Interviewer: The target is the nattectin-like galactose-specific lectin from Epinephelini: MEEVCEHYPKRSCGRGWEQLDENRCMRIFWAKRNIVGAQKYCGMFGGTLVSLHNSAQMQRVTCLVWRRKFSDSKIWIGTALSDRERQYHNIDGTAVDYTNWYPGLRYSRSKACVESNYKVWGRWHNTDCSEVKHFVCTKALRP

The starting nanobody, numbered sequentially along its chain, is: QVQLQESGGGLVQAGGSLRLSCAASGNTEDIDVLGWYRQAPGKEREFVAAINYDGNTLYADSVKGRFTISRDNAKNTVYLQMNSLKPEDTAVYYCASDDERYWGQGTQVTVSS

Designer: All structures and outcomes here are a model's predictions, plausible but unverified by measurement.

Interviewer: Would the nanobody variant Asn52His/Leu58Glu/Glu100Asp be expected to bind better or worse than the starting template?

Designer: Far worse, by prediction. In the template, CDR2's Asn52 hydrogen-bonds to the backbone of target Met44 and rests against Met44 and Phe45. Binder Leu58 lies on target Tyr41, and CDR3's Glu100 on target Trp30. The variant has no reliable docked position, so I can't single out a mutation.

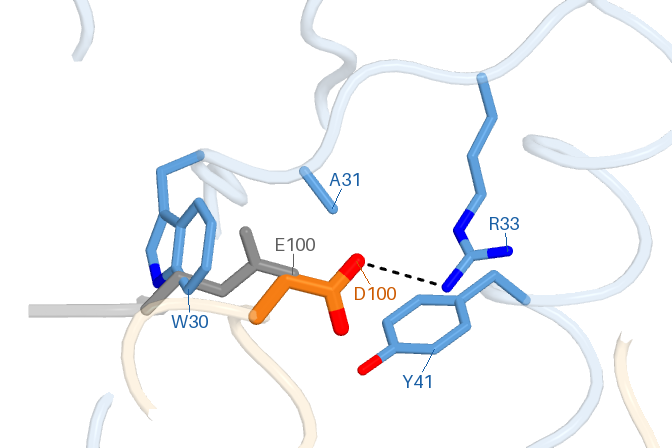
Glu100Asp near target Trp30, Ala31, Arg33 and Tyr41, with the old side chain gray, the new one orange and target residues blue. Dashes in these pictures mark polar contacts in a single prediction; only those that persist from model to model count as bonds in the text.

Interviewer: Is Ile51Tyr/Asp98Met predicted to gain affinity?

Designer: No, computed affinity falls sharply. Ile51 in CDR2 only grazes target Met44, while Asp98 in CDR3 sits against target Phe29. Both replacements are larger, and one removes a charge, but without a dependable pose the cause stays open.

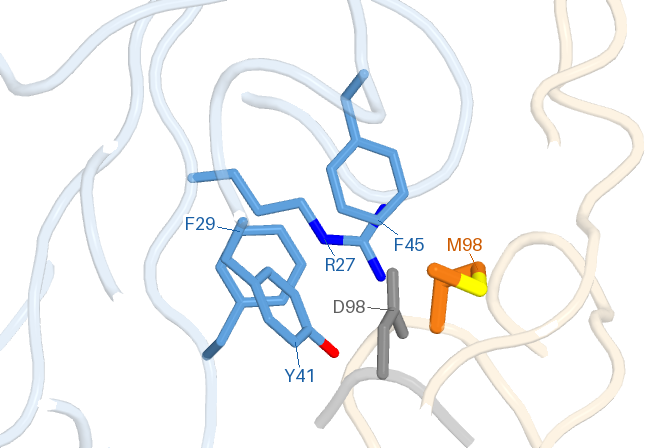
Asp98Met beside target Arg27, Phe29, Tyr41 and Phe45.

Interviewer: Is modelled binding preserved, improved or reduced following Val33Met/Leu58Glu?

Designer: Reduced, in the model. Met33 in CDR1 touches target Met44 and Phe45, as valine does, while Glu58 contacts Met44 in place of Tyr41. Binder Asp32 and Asp54 gain salt bridges to target Lys139 and Arg142, but binder Asn56 loses its packing on Met44, and Asp99 its backbone hydrogen bond to target Arg68. A charge at 58 may suit this greasy patch poorly, though methionine could equally be responsible.

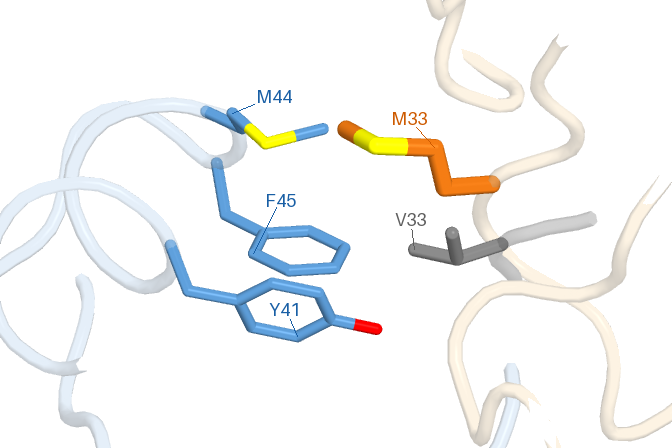
Val33Met with target Tyr41, Met44 and Phe45.

Interviewer: Does Asp32Glu/Ala50Leu leave predicted affinity intact?

Designer: Predicted affinity actually increases, and this becomes the template. Glu32 in CDR1 keeps the hydrogen bond to target Trp17 and packs against Phe45 instead of Arg15. In CDR2, alanine hardly reaches target Met44, whereas Leu50 covers both Met44 and Tyr41. Binder Thr28 loses a backbone hydrogen bond to Arg15. Both longer side chains plausibly fill space along the target's hydrophobic helix, but their contributions can't be separated.

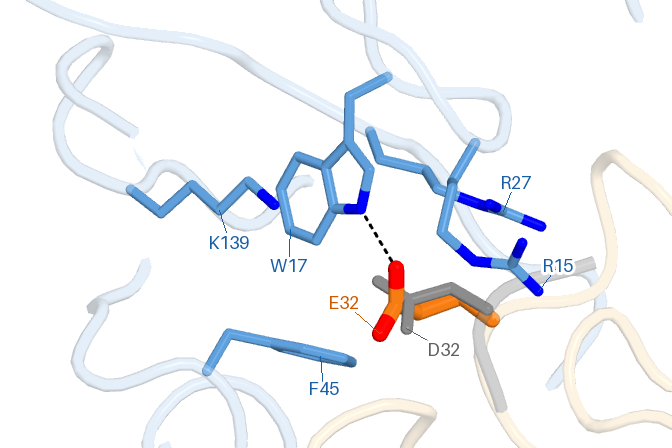
Asp32Glu among target Arg15, Trp17, Arg27, Phe45 and Lys139.

Interviewer: Which way should Asp99Gly shift affinity in the model?

Designer: Upward; affinity likely rises, and the glycine is carried forward. In this template, CDR3's Asp99 only brushes target Arg27, Phe29, Trp30 and Arg68. Gly99 forms backbone-to-backbone hydrogen bonds with target Trp30 and Ala31. Shedding the side chain probably lets the loop lie closer, which seems to outweigh binder Arg101 now approaching the like-charged target Arg68.

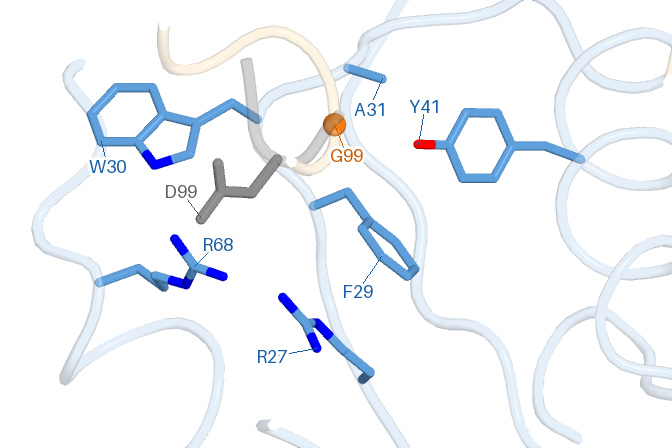
Asp99Gly near target Arg27, Phe29, Trp30, Ala31, Tyr41 and Arg68.

Interviewer: Would Gly99Asp/Arg101Glu be predicted to bind better or worse than that template?

Designer: Worse, the prediction says. Glu101 removes the like-charge pairing with target Arg68 and hydrogen-bonds to Trp30. Asp99 gains a salt bridge to target Arg27 and a backbone hydrogen bond to Arg68, but gives up glycine's backbone pairing. Binder Asp98 picks up bonds to Trp30 and Tyr41 while losing its own bridge to Arg27, and binder Glu100 loses its bridge to Arg33. That fits a preference for glycine at 99, leaving Glu101's own effect unknown.

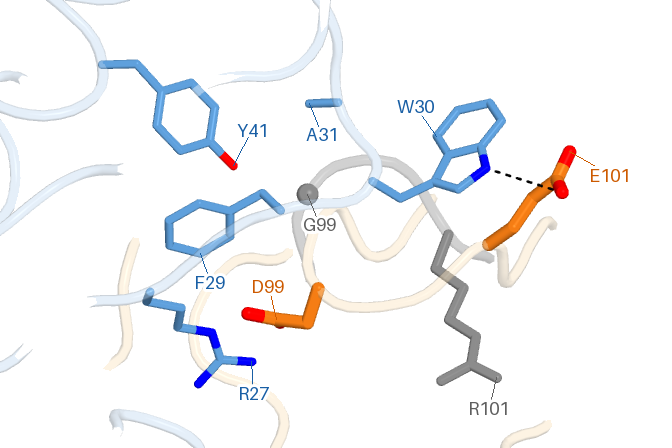
Gly99Asp/Arg101Glu with target Arg27, Phe29, Trp30, Ala31 and Tyr41.

Interviewer: Does Val33Asn/Asp98Met raise computed affinity?

Designer: No, it lowers predicted affinity greatly. Binder Val33 nestles against target Tyr41, Met44 and Phe45, and binder Asp98 pairs with target Arg27. No trustworthy pose emerges, but I suspect a polar amide fits that hydrophobic patch badly, and methionine cannot make the salt bridge.

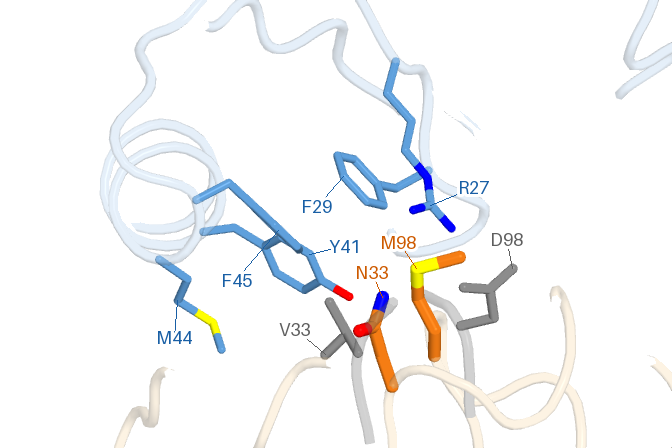
Val33Asn/Asp98Met near target Arg27, Phe29, Tyr41, Met44 and Phe45.

Interviewer: After Glu32Leu/Val33Trp/Asn52Leu, is predicted binding preserved, improved or reduced?

Designer: Heavily reduced, with no settled complex in the model. In the template, Glu32 has a salt bridge to target Arg15 as well as its hydrogen bond to Trp17, and leucine can supply neither. Leu52 likewise lacks asparagine's hydrogen-bonding group, and tryptophan may overfill Val33's space. Any of these could matter.

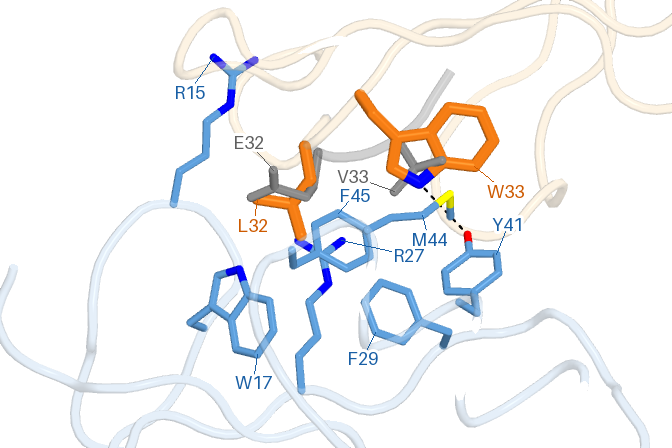
Glu32Leu/Val33Trp amid target Arg15, Trp17, Arg27, Phe29, Tyr41, Met44 and Phe45.

Interviewer: Does modelled affinity stay intact with Glu29Asn/Asn56Thr?

Designer: No, predicted affinity drops. Position 29 in CDR1 only skims target Arg15 either way. In CDR2, Thr56 still touches target Met44 but lacks asparagine's hydrogen bond to its backbone. That loss is the likelier cause, though it isn't tested alone, and binder Ile31's new backbone bond to Arg15 apparently doesn't compensate.

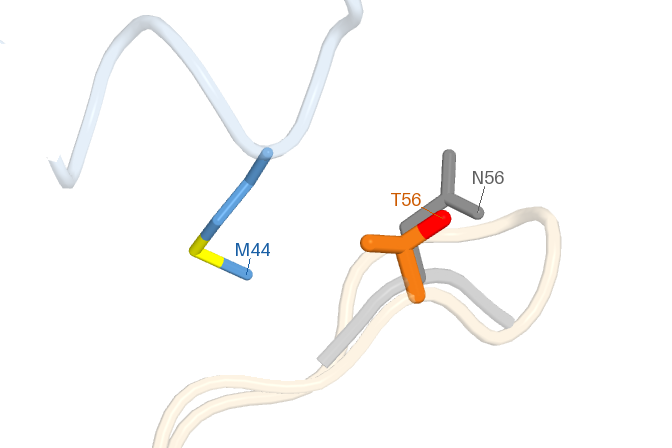
Asn56Thr beside target Met44.

Interviewer: In which direction do you expect Val33Ile/Asn52Val to move affinity?

Designer: Downward; affinity likely drops. Ile33 keeps target Tyr41 and Phe45 but trades Met44 for Phe29. Val52 lies against Met44 and Phe45 without asparagine's backbone hydrogen bond. Binder Glu32 adds packing on target Arg15, while binder Asp30 loses contact with Gly16 and its backbone bond to Arg27. The extra hydrophobic surface seems not to repay those losses.

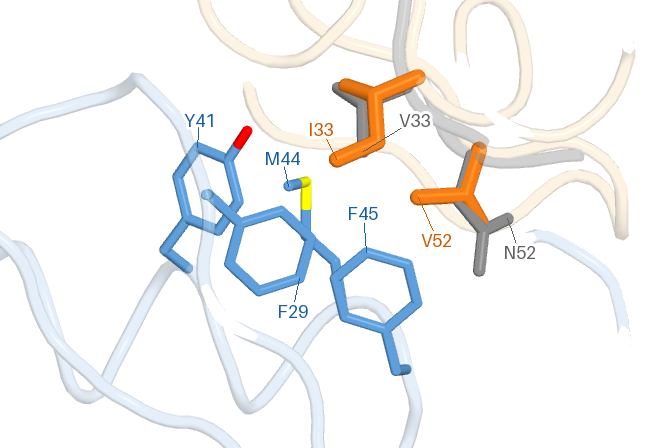
Val33Ile/Asn52Val against target Phe29, Tyr41, Met44 and Phe45.

Interviewer: How would Asn52Met/Leu58Met/Arg101Ala compare with the template in predicted binding?

Designer: It is predicted to be much worse. Besides Asn52's hydrogen bond, the mutations put at stake Leu58's packing on target Lys40 and Met44, and Arg101's on target Trp30. Alanine would remove the like charge near target Arg68, but the model finds no convincing placement, so the contacts can't explain the result.

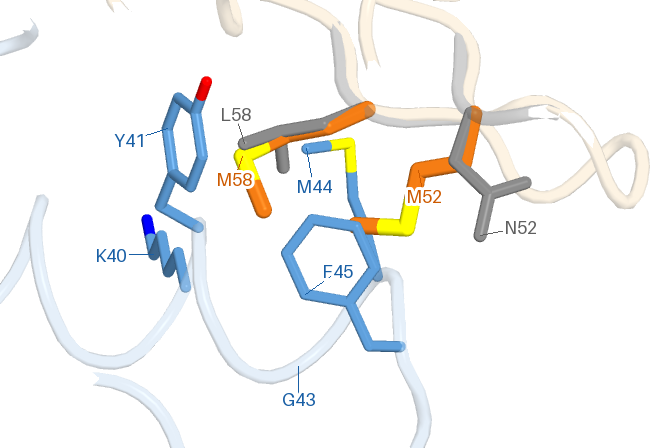
Asn52Met/Leu58Met laid onto the template's pose, near target Lys40, Tyr41, Gly43, Met44 and Phe45.

Interviewer: Is Glu29Asp a gain-of-affinity mutation in the model?

Designer: No, predicted affinity is about unchanged, and the template keeps glutamate. Both acids make only glancing contact with target Arg15, so shortening the side chain probably costs little.

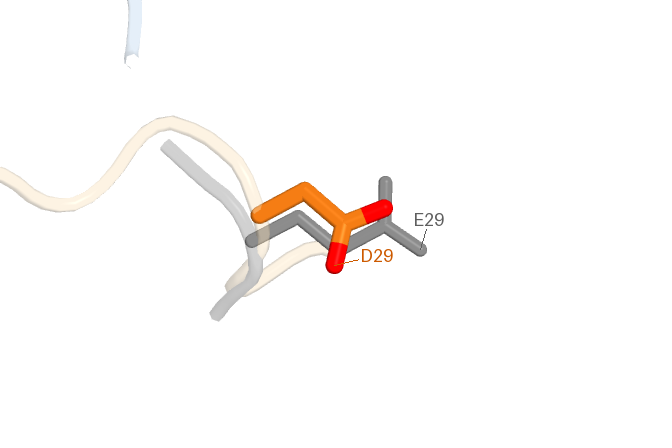
Glu29Asp, with no target residue near enough to be drawn.

Interviewer: Does Asn52Arg preserve, improve or reduce computed binding?

Designer: It reduces predicted binding severely, leaving no credible pose. Here position 52 changes alone. Asparagine sits right against the backbone of target Met44 and the ring of Phe45, where a long, charged arginine probably has no room. The earlier designs with histidine, leucine or methionine here also fit a size limit.

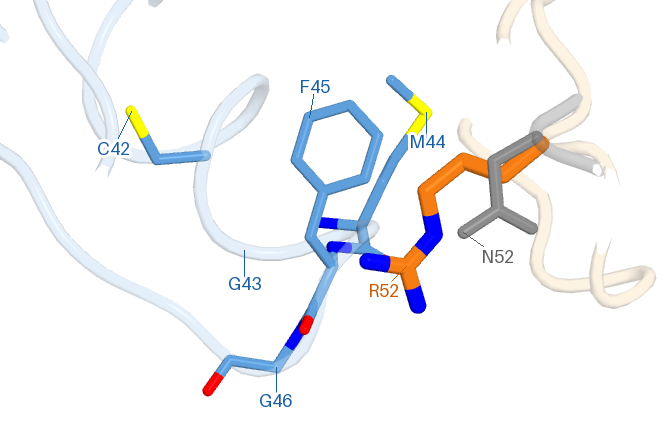
Asn52Arg laid onto the template's pose, near target Cys42, Gly43, Met44, Phe45 and Gly46.

Interviewer: Is predicted affinity intact after Thr57Tyr/Gly99Trp?

Designer: No, it drops steeply in the model. Thr57 in CDR2 scarcely meets target Met44, and tyrosine makes no lasting contact. Trp99 touches target Phe29, Ala31, Tyr41 and Phe45, but glycine's backbone pairing is gone. Binder Glu32 gains a salt bridge to target Arg27, while binder Val33 leaves Tyr41 and Asp30 leaves Arg15 and Gly16. The bulky ring may displace its neighbours, though Tyr57 could contribute.

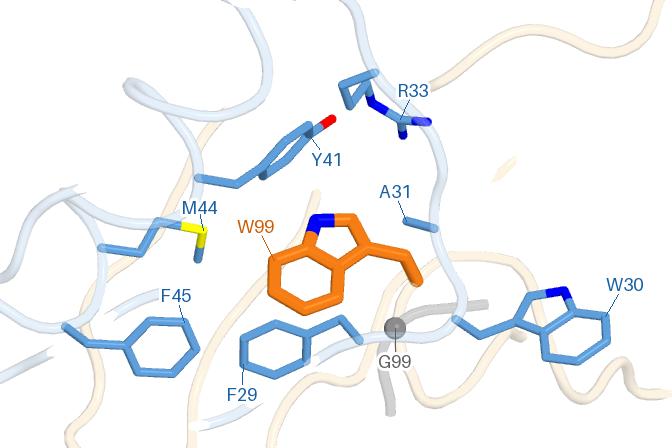
Gly99Trp among target Phe29, Trp30, Ala31, Arg33, Tyr41, Met44 and Phe45.

Interviewer: Which way is Ile31Phe/Leu34Met/Asn52Thr predicted to shift affinity?

Designer: Upward; affinity likely rises, making this the template. Positions 31 and 34 in CDR1 have no stable target contact before or after. Thr52 gives up the backbone hydrogen bond but packs on both target Met44 and Phase-neighbouring Phe45, so that bond appears dispensable. Binder Glu29 takes over Asp30's contacts with target Arg15, Gly16 and Arg27. Threonine's compactness may help, or the other mutations may reshape CDR1. Since the design with similarly sized Val52 fares worse, size alone doesn't explain the gain.

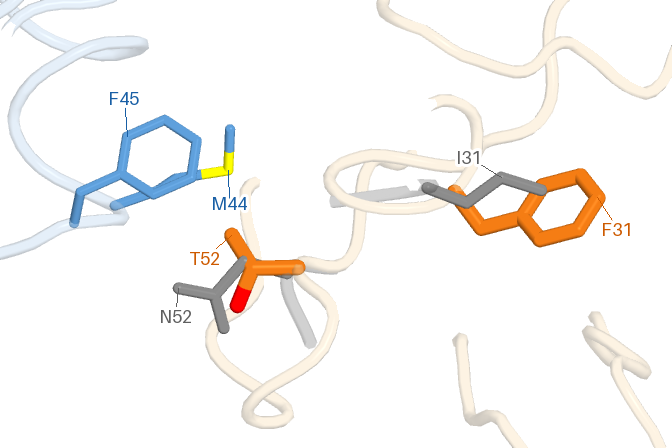
Ile31Phe/Asn52Thr with target Met44 and Phe45.

Interviewer: Which design comes out best overall?

Designer: That one, carrying Ile31Phe/Asp32Glu/Leu34Met/Ala50Leu/Asn52Thr/Asp99Gly. It is predicted to bind far better than the start, with a confidently modelled interface. Its sequence is: QVQLQESGGGLVQAGGSLRLSCAASGNTEDFEVMGWYRQAPGKEREFVALITYDGNTLYADSVKGRFTISRDNAKNTVYLQMNSLKPEDTAVYYCASDGERYWGQGTQVTVSS

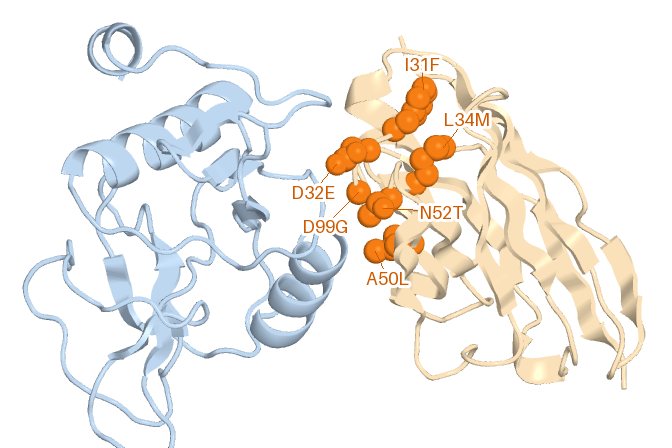
The whole final complex, with the target pale blue, the binder pale orange and side chains that differ from the start as orange spheres.

Interviewer: What does this target want from a binder?

Designer: The predictions favor close-fitting cover for the target's Tyr41, Met44 and Phe45, supplied by binder Val33, Leu50, Thr52 and Leu58, with Asn56 hydrogen-bonding to Met44's backbone. Around that patch they favor acids facing the target's arginines: binder Glu32 and Asp54 at Arg15, Asp98 at Arg27 and Glu100 at Arg33. Glu32 also bonds to target Trp17. At binder position 99 they favor glycine, probably because it lets CDR3 approach target Trp30 and Ala31.

They disfavor bulk at 52 or 99, and every design that replaces Val33 or Leu58, or strips the acid from 32 or 98, is predicted to bind worse. Most of those carry several mutations, so the clearest single-position lessons are to choose glycine over aspartate at 99 and to avoid arginine at 52.